Side-chain requirements of a nanobody designed against RsmD

The target is RsmD, a 16S rRNA (guanine(966)-N(2))-methyltransferase from bacterial candidate phyla.

Target sequence: MRIIGGIYKGYEIKMPKGIRPTSGLVKESIFNIIGNRILGAKVLDLFCGSGAIGLEALSRGAQSATFVEKNKRVVRVLMKNIKKLGCSDVDVISMDAMKLSLDSTYDIIFADPPYDMGYLERLIRKFNKSGKILVIEHSIRERLDVGETRRYGDTLVTYIWNL

Starting nanobody: EVQLVESGGGLVEAGGSLRLSCVASGLTLSTYNVAWFRQVPGQEREFVSHIKKRGGTTYYADSVKGRFTISRDNAKNAMYLQMNELKPDDTAVYYCAASPRSVIPISDDSSYSFWGQGTQVTVSS

In silico complex, binder last:
Amino acid sequence: MRIIGGIYKGYEIKMPKGIRPTSGLVKESIFNIIGNRILGAKVLDLFCGSGAIGLEALSRGAQSATFVEKNKRVVRVLMKNIKKLGCSDVDVISMDAMKLSLDSTYDIIFADPPYDMGYLERLIRKFNKSGKILVIEHSIRERLDVGETRRYGDTLVTYIWNL
Amino acid sequence: EVQLVESGGGLVEAGGSLRLSCVASGLTLSTYNVAWFRQVPGQEREFVSHIKKRGGTTYYADSVKGRFTISRDNAKNAMYLQMNELKPDDTAVYYCAASPRSVIPISDDSSYSFWGQGTQVTVSS
Repeated sequence: MRIIGGIYKGYEIKMPKGIRPTSGLVKESIFNIIGNRILGAKVLDLFCGSGAIGLEALSRGAQSATFVEKNKRVVRVLMKNIKKLGCSDVDVISMDAMKLSLDSTYDIIFADPPYDMGYLERLIRKFNKSGKILVIEHSIRERLDVGETRRYGDTLVTYIWNL
Repeated sequence: EVQLVESGGGLVEAGGSLRLSCVASGLTLSTYNVAWFRQVPGQEREFVSHIKKRGGTTYYADSVKGRFTISRDNAKNAMYLQMNELKPDDTAVYYCAASPRSVIPISDDSSYSFWGQGTQVTVSS
């Protein structure tokens, strides 16, 4: 997978096996909808996997990114991607997002939890007050009664705007 | 020679408080990422808290949030863990750890290069 825009455009991101990647179409759509709000943003990438979304945010001018991923094998891939790009305004947290407590607030929170596992309501309860914008990637089989939703095949992306 | 020395452990009743200290020698702690971990014999080391080397951003395990506070005192080359509302489940050996690297997986004990010998905290019912 490659960085689509910004200062790291064209860099290849290593993807761990057994992890569903966000499609390039979905990623492009997310950043088109966020628009200039990414500039100078403090970003949180929950269930970040390879870091593709959070690294794209940094490339497009985010001030900083915090990456949360509990799988240590996946974190090793993330660390290689961070090193390859030379990113310095990053934090990496190798633990379950549901067991992490954050004192900071963020401008944008991305979350791509495992599909169909009942995470969505718990995630929103835990993190909704921690961010100005929540961007949640989820299955068409999982309903959210809040936010604005866009559909990309079997994937939904829901935006929760907390002004 | 680099040393991290913990102190302030002991026996305390549930609901009580302790303040752990970690004093460094052979390094300037303010230029290091610093964390507290704890371990019950026979279990894996558990992440407790982290404080970044610049900016003072802190991270906590959910199990200790609101009860524990990590801080540092650069003048004393030390960091602290204030532990309030202690519970029997907090009983463990507490370790101070430090890493010079700017970007680390902060909750992974393999990220930290320097370790103290530990201080025992025992919380009775």

The site comprises the target's strand from V90 to M95, an adjacent helix bearing K72, V75 and M79, and the loop around K99 to D103. The nanobody's CDR3 lies against the strand and helix, while CDR2 and nearby framework residues meet the strand and loop. Both chains are numbered sequentially, without an antibody numbering scheme.

All structures are computed, and every change in binding reflects a model's assessment of the interface rather than a measurement. Each design is made from, and compared with, the best one so far, called the parent sequence.

1. The swap I106F alters a CDR3 residue that rests on target I93 and shares a backbone hydrogen bond with target V92. The design ranks lower and is set aside. Phenylalanine keeps both interactions and also packs against V92, so the contacts do not explain the loss.

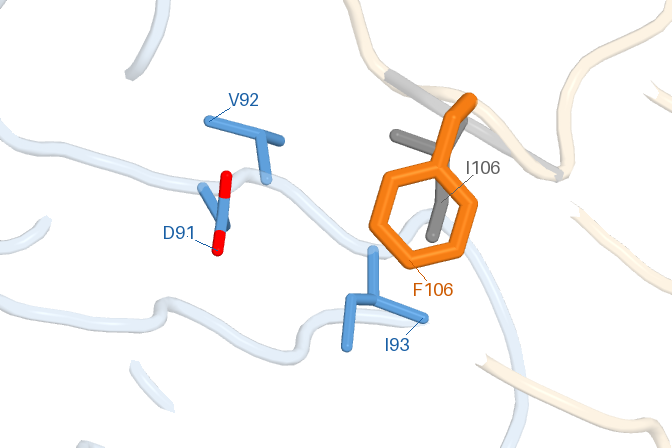
Binder swap I106F beside target D91, V92 and I93, with the old side chain gray, the new one orange and target residues blue. Dashes in these pictures mark polar contacts in a single prediction; the text follows the consensus of the predictions, so the two can differ.

2. V103S and I106N put polar groups in CDR3, where the valine touches target M79 and V90 and the isoleucine covers target I93. This design comes out far behind in the prediction, and the model cannot place it reliably. Either swap could be responsible, since small polar side chains are poor partners for such hydrophobic surfaces.

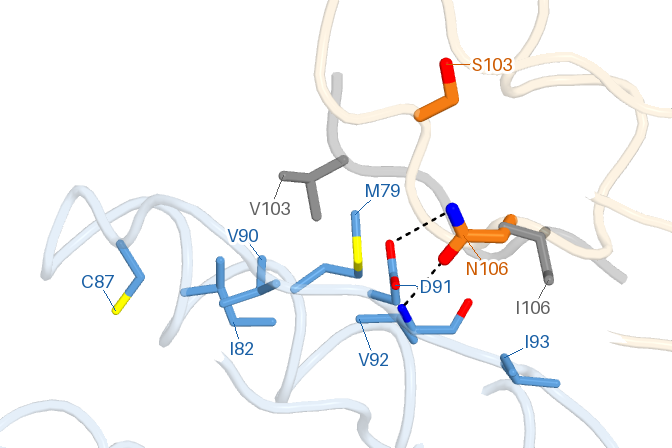
Binder swaps V103S and I106N near target M79, V90, V92 and I93.

3. K52P replaces the CDR2 lysine that forms a salt bridge with target D91, and P105Y replaces the CDR3 proline lying against target V75, M79 and V92. The pair is predicted to be very harmful, leaving no dependable binding arrangement. Proline cannot supply the positive charge and tyrosine may crowd the helix, but their effects cannot be separated.

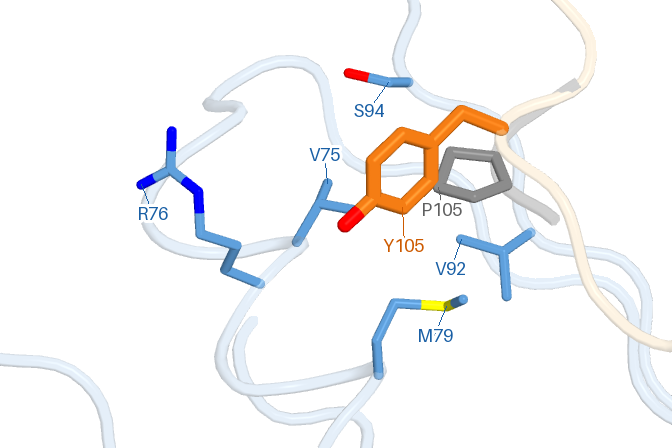
Binder swap P105Y among target V75, M79, V92 and S94.

4. Y59H changes a CDR2 tyrosine that hydrogen-bonds to target D91 and packs against D91, I93 and L102. It comes with I104M in CDR3, where isoleucine only grazes target M79 and V92. The design ranks much lower, and its position on the target is uncertain. The tyrosine's larger role makes Y59H the likelier cause, as histidine offers less reach and less hydrophobic surface.

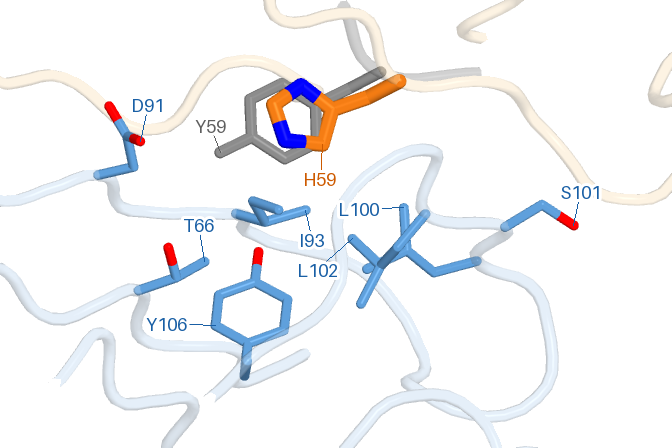
Binder swap Y59H near target D91, I93 and L102.

5. T58I removes the CDR2 threonine that hydrogen-bonds to target D103, while Y59K replaces the tyrosine spanning target D91, I93 and L102. A far weaker binder is expected, and no convincing complex emerges. Isoleucine has no hydroxyl, and lysine, although it might pair with an aspartate, probably cannot reproduce the packing of a flat ring.

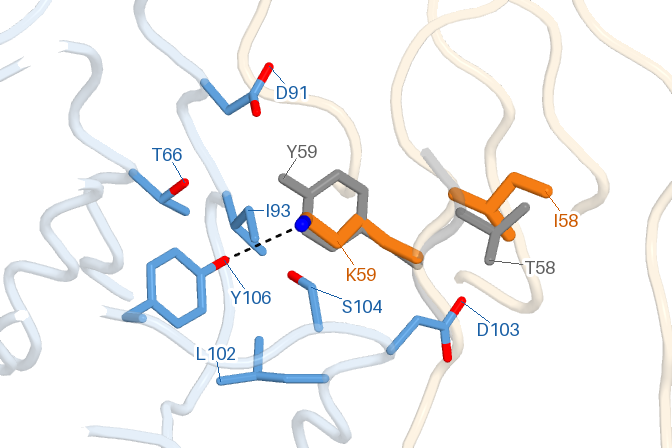
Binder swaps T58I and Y59K near target D91, I93, L102 and D103.

6. P105V exchanges the CDR3 proline that meets target V75, M79 and V92. This design comes out ahead in the prediction and becomes the parent sequence. Valine retains those partners and adds target S94. Elsewhere, binder Y59 gains packing and a hydrogen bond with target T66, and binder D62 hydrogen-bonds to target S101, although binder D108 loses its salt bridge with target K72. A compact, branched side chain probably fits this hydrophobic patch well, and valine's backbone may suit an extended strand better than proline's.

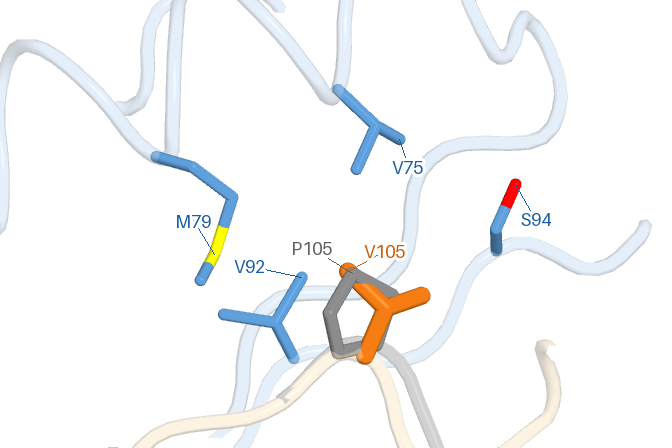
Binder swap P105V beside target V75, M79, V92 and S94.

7. I106L and S107H alter neighbors in CDR3. The isoleucine now touches target D91 and I93 and bonds to the V92 backbone, while the serine hydrogen-bonds to the backbone of target S94 and contacts M95. Together the swaps are predicted to be very harmful, with no trustworthy placement. Histidine may be too large so near the strand, though leucine's different branching could also matter.

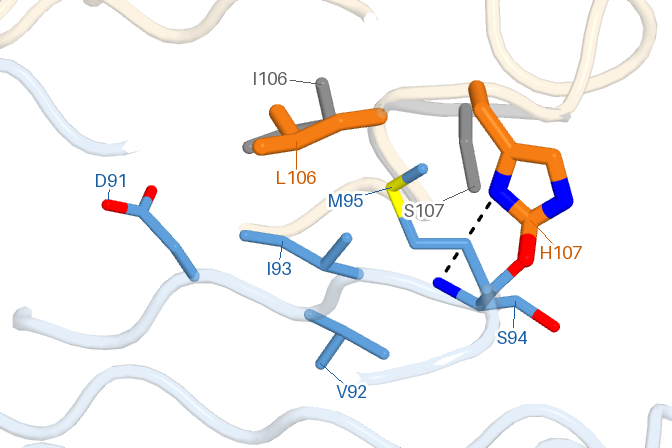
Binder swaps I106L and S107H along the target strand from D91 to M95.

8. T31N changes a CDR1 residue with no persistent target contact, and I104P changes the CDR3 residue that brushes target M79 and V92. The design ranks higher, and both swaps pass into the parent sequence. Asparagine makes no lasting contact either, and proline only skims V92. The salt bridge from binder D108 to target K72 returns, while the hydrogen bonds to target T66 and S101 gained in design 6 disappear. These contacts hardly explain the gain; proline may stiffen CDR3 in a useful shape, but neither swap is tested alone.

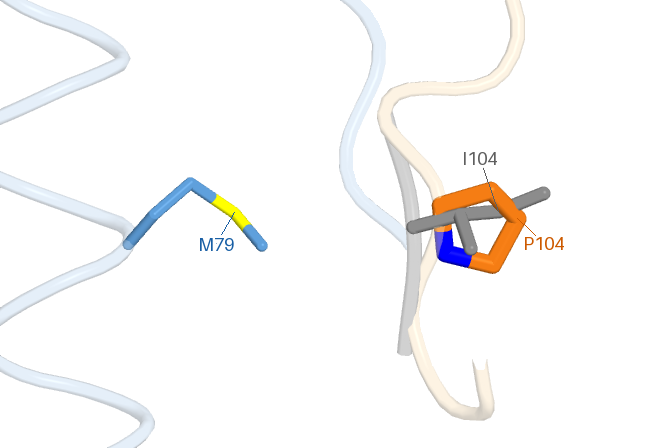
Binder swap I104P near target M79.

9. V103M lengthens the CDR3 side chain touching target M79 and V90, and S107N enlarges the one beside target S94 and M95. The result is expected to be a much weaker binder, and the model settles on no reliable complex. As in design 7, crowding at binder position 107 is plausible, although flexible methionine may also fit less well than valine.

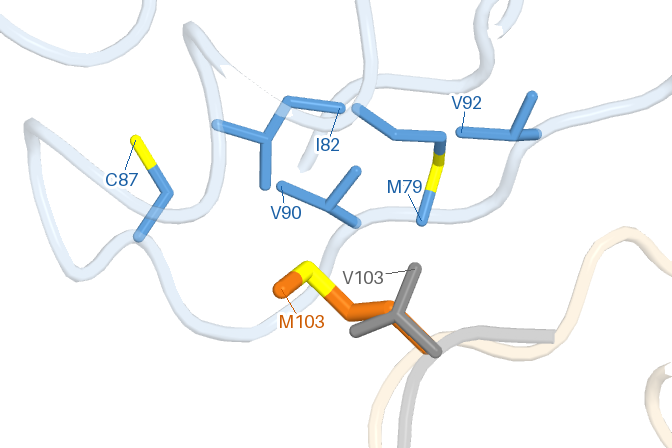
Binder swap V103M near target M79, I82, V90 and V92.

10. Y59R replaces the CDR2 tyrosine that contacts target T66, D91, I93 and L102, and D108F replaces the CDR3 aspartate paired with target K72. The design falls far behind in the prediction and cannot be positioned with confidence. Phenylalanine cannot form the salt bridge, and arginine brings charge to a partly hydrophobic surface, so both may contribute.

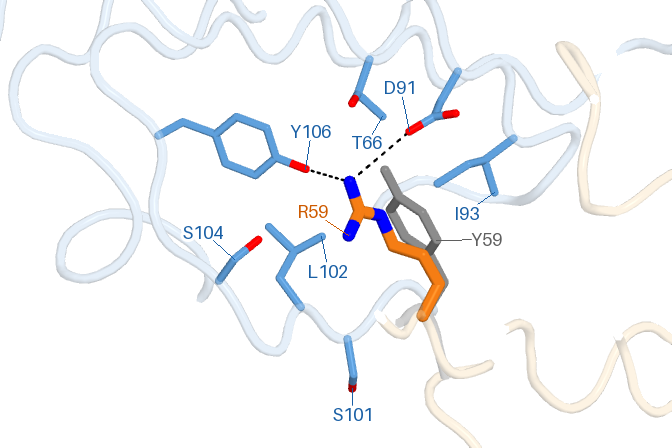
Binder swap Y59R near target T66, D91, I93 and L102.

11. K52N neutralizes the CDR2 partner of target D91, while V105F enlarges the CDR3 residue set against target V75, M79, V92 and S94. It ranks far lower, with no secure fit to the target. Like design 3, it combines a lost salt bridge with an aromatic ring at binder position 105, so the same two explanations remain entangled.

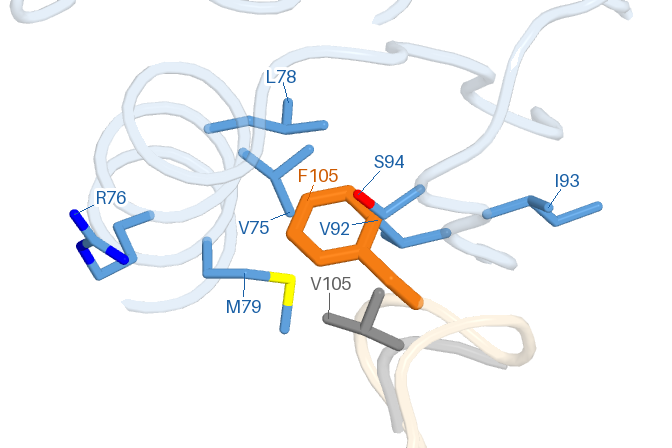
Binder swap V105F, laid onto the parent's pose, among target V75, M79, V92 and S94.

12. V103I extends the CDR3 valine on target M79 and V90, and S107G removes the side chain that bonds to the target S94 backbone and touches M95. The combination is predicted to be helpful and becomes the parent sequence. Isoleucine keeps the valine's partners, while glycine makes only faint contact with S94 and M95. Binder I106 gains a backbone hydrogen bond with target S94, and binder D108 now packs against target K72; packing of binder Y59 on target T66 and of binder I106 on target D91 is lost. Glycine may let the backbones pair more closely, and isoleucine may fill its patch better, but the credit cannot be divided.

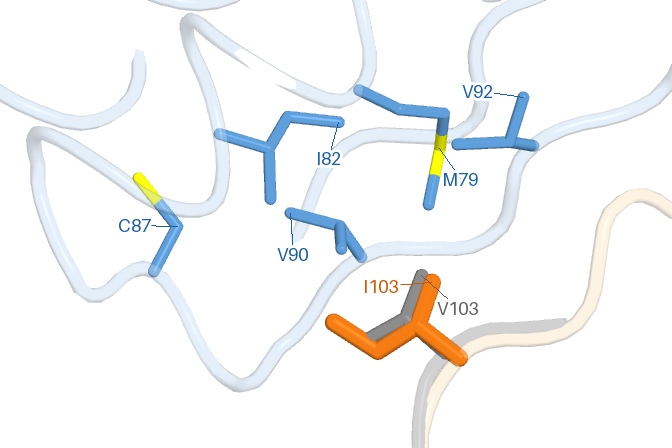
Binder swap V103I near target M79, I82, V90 and V92.

13. G107Q places a long side chain where the CDR3 glycine lightly touches target S94 and M95. The design ranks much lower, and its placement becomes unreliable. This swap alone accounts for the drop, which suggests, in agreement with the histidine and asparagine designs, that there is little room here.

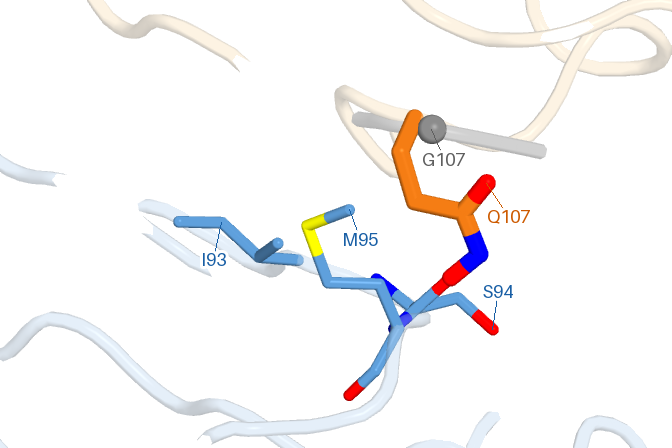
Binder swap G107Q beside target I93, S94 and M95.

14. I103Y and P104L change the CDR3 isoleucine on target M79 and V90 and the proline that skims target V92. A weaker binder is expected. Tyrosine keeps M79 but loses V90, and leucine, like proline, scarcely reaches V92. The ring may fit the patch less well, or the loop may miss proline's rigidity.

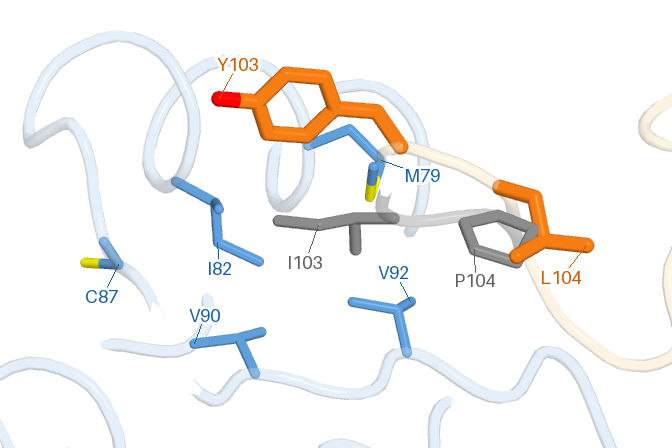
Binder swaps I103Y and P104L near target M79, V90 and V92.

15. T58S and Y59S shrink the CDR2 residues that hydrogen-bond to target D103 and D91, respectively, the tyrosine also covering target I93 and L102. The design comes out far behind in the prediction. Binder S58 packs on target D103 and bonds to it through the backbone, and binder D62 gains contacts with target L100 and S101. Binder S59, however, loses D91 and I93 and merely brushes the target loop from L100 to L102. The new contacts probably cannot make up for the missing ring.

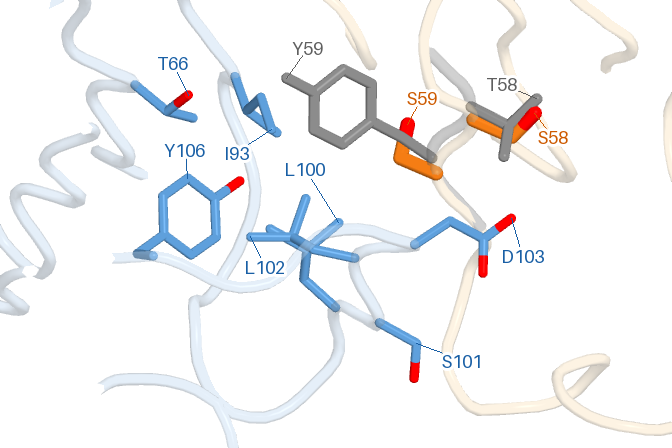
Binder swaps T58S and Y59S near target I93, S101, L102 and D103.

The best overall is design 12, which carries T31N, V103I, I104P, P105V and S107G. It ranks far higher than the starting nanobody, and its interface is predicted with confidence.

Final nanobody: EVQLVESGGGLVEAGGSLRLSCVASGLTLSNYNVAWFRQVPGQEREFVSHIKKRGGTTYYADSVKGRFTISRDNAKNAMYLQMNELKPDDTAVYYCAASPRSIPVIGDDSSYSFWGQGTQVTVSS

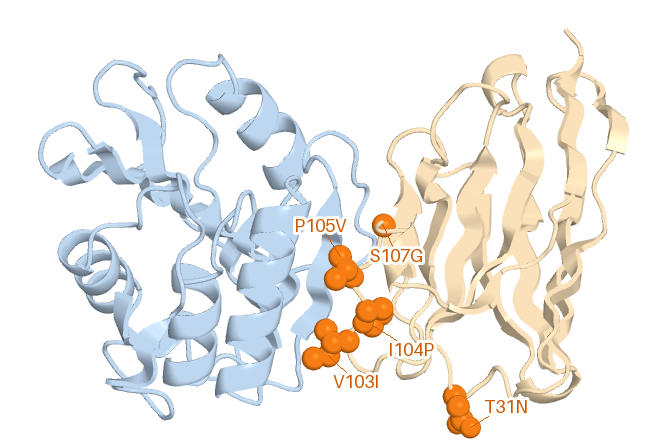
The final complex, with the target pale blue, the binder pale orange and side chains that differ from the start as orange spheres.

For this target, the predictions favor a CDR3 that pairs its backbone with target V92 and S94 and presents branched hydrophobic side chains: isoleucine at binder position 103 for target M79 and V90, valine at 105 for target V75, M79 and V92, and isoleucine at 106 for target I93. Binder position 107 appears to need a very small residue, and proline suits 104, although the final choices at 103, 104 and 107 each arrive with another swap.

Around this core, the predictions favor keeping binder Y59 across target D91, I93 and L102, along with binder K52, T58 and D108 opposite target D91, D103 and K72; this evidence also comes from paired swaps. Binder framework residues F47, Y60, D62 and K65 contact target M95, the loop and K126 but remain untested. The changes to avoid, by these predictions, are larger side chains at binder position 107 and phenylalanine at 106 and, less certainly, aromatic rings at 103 or 105, polar residues at 103 or 106, and loss of Y59 or the salt bridges.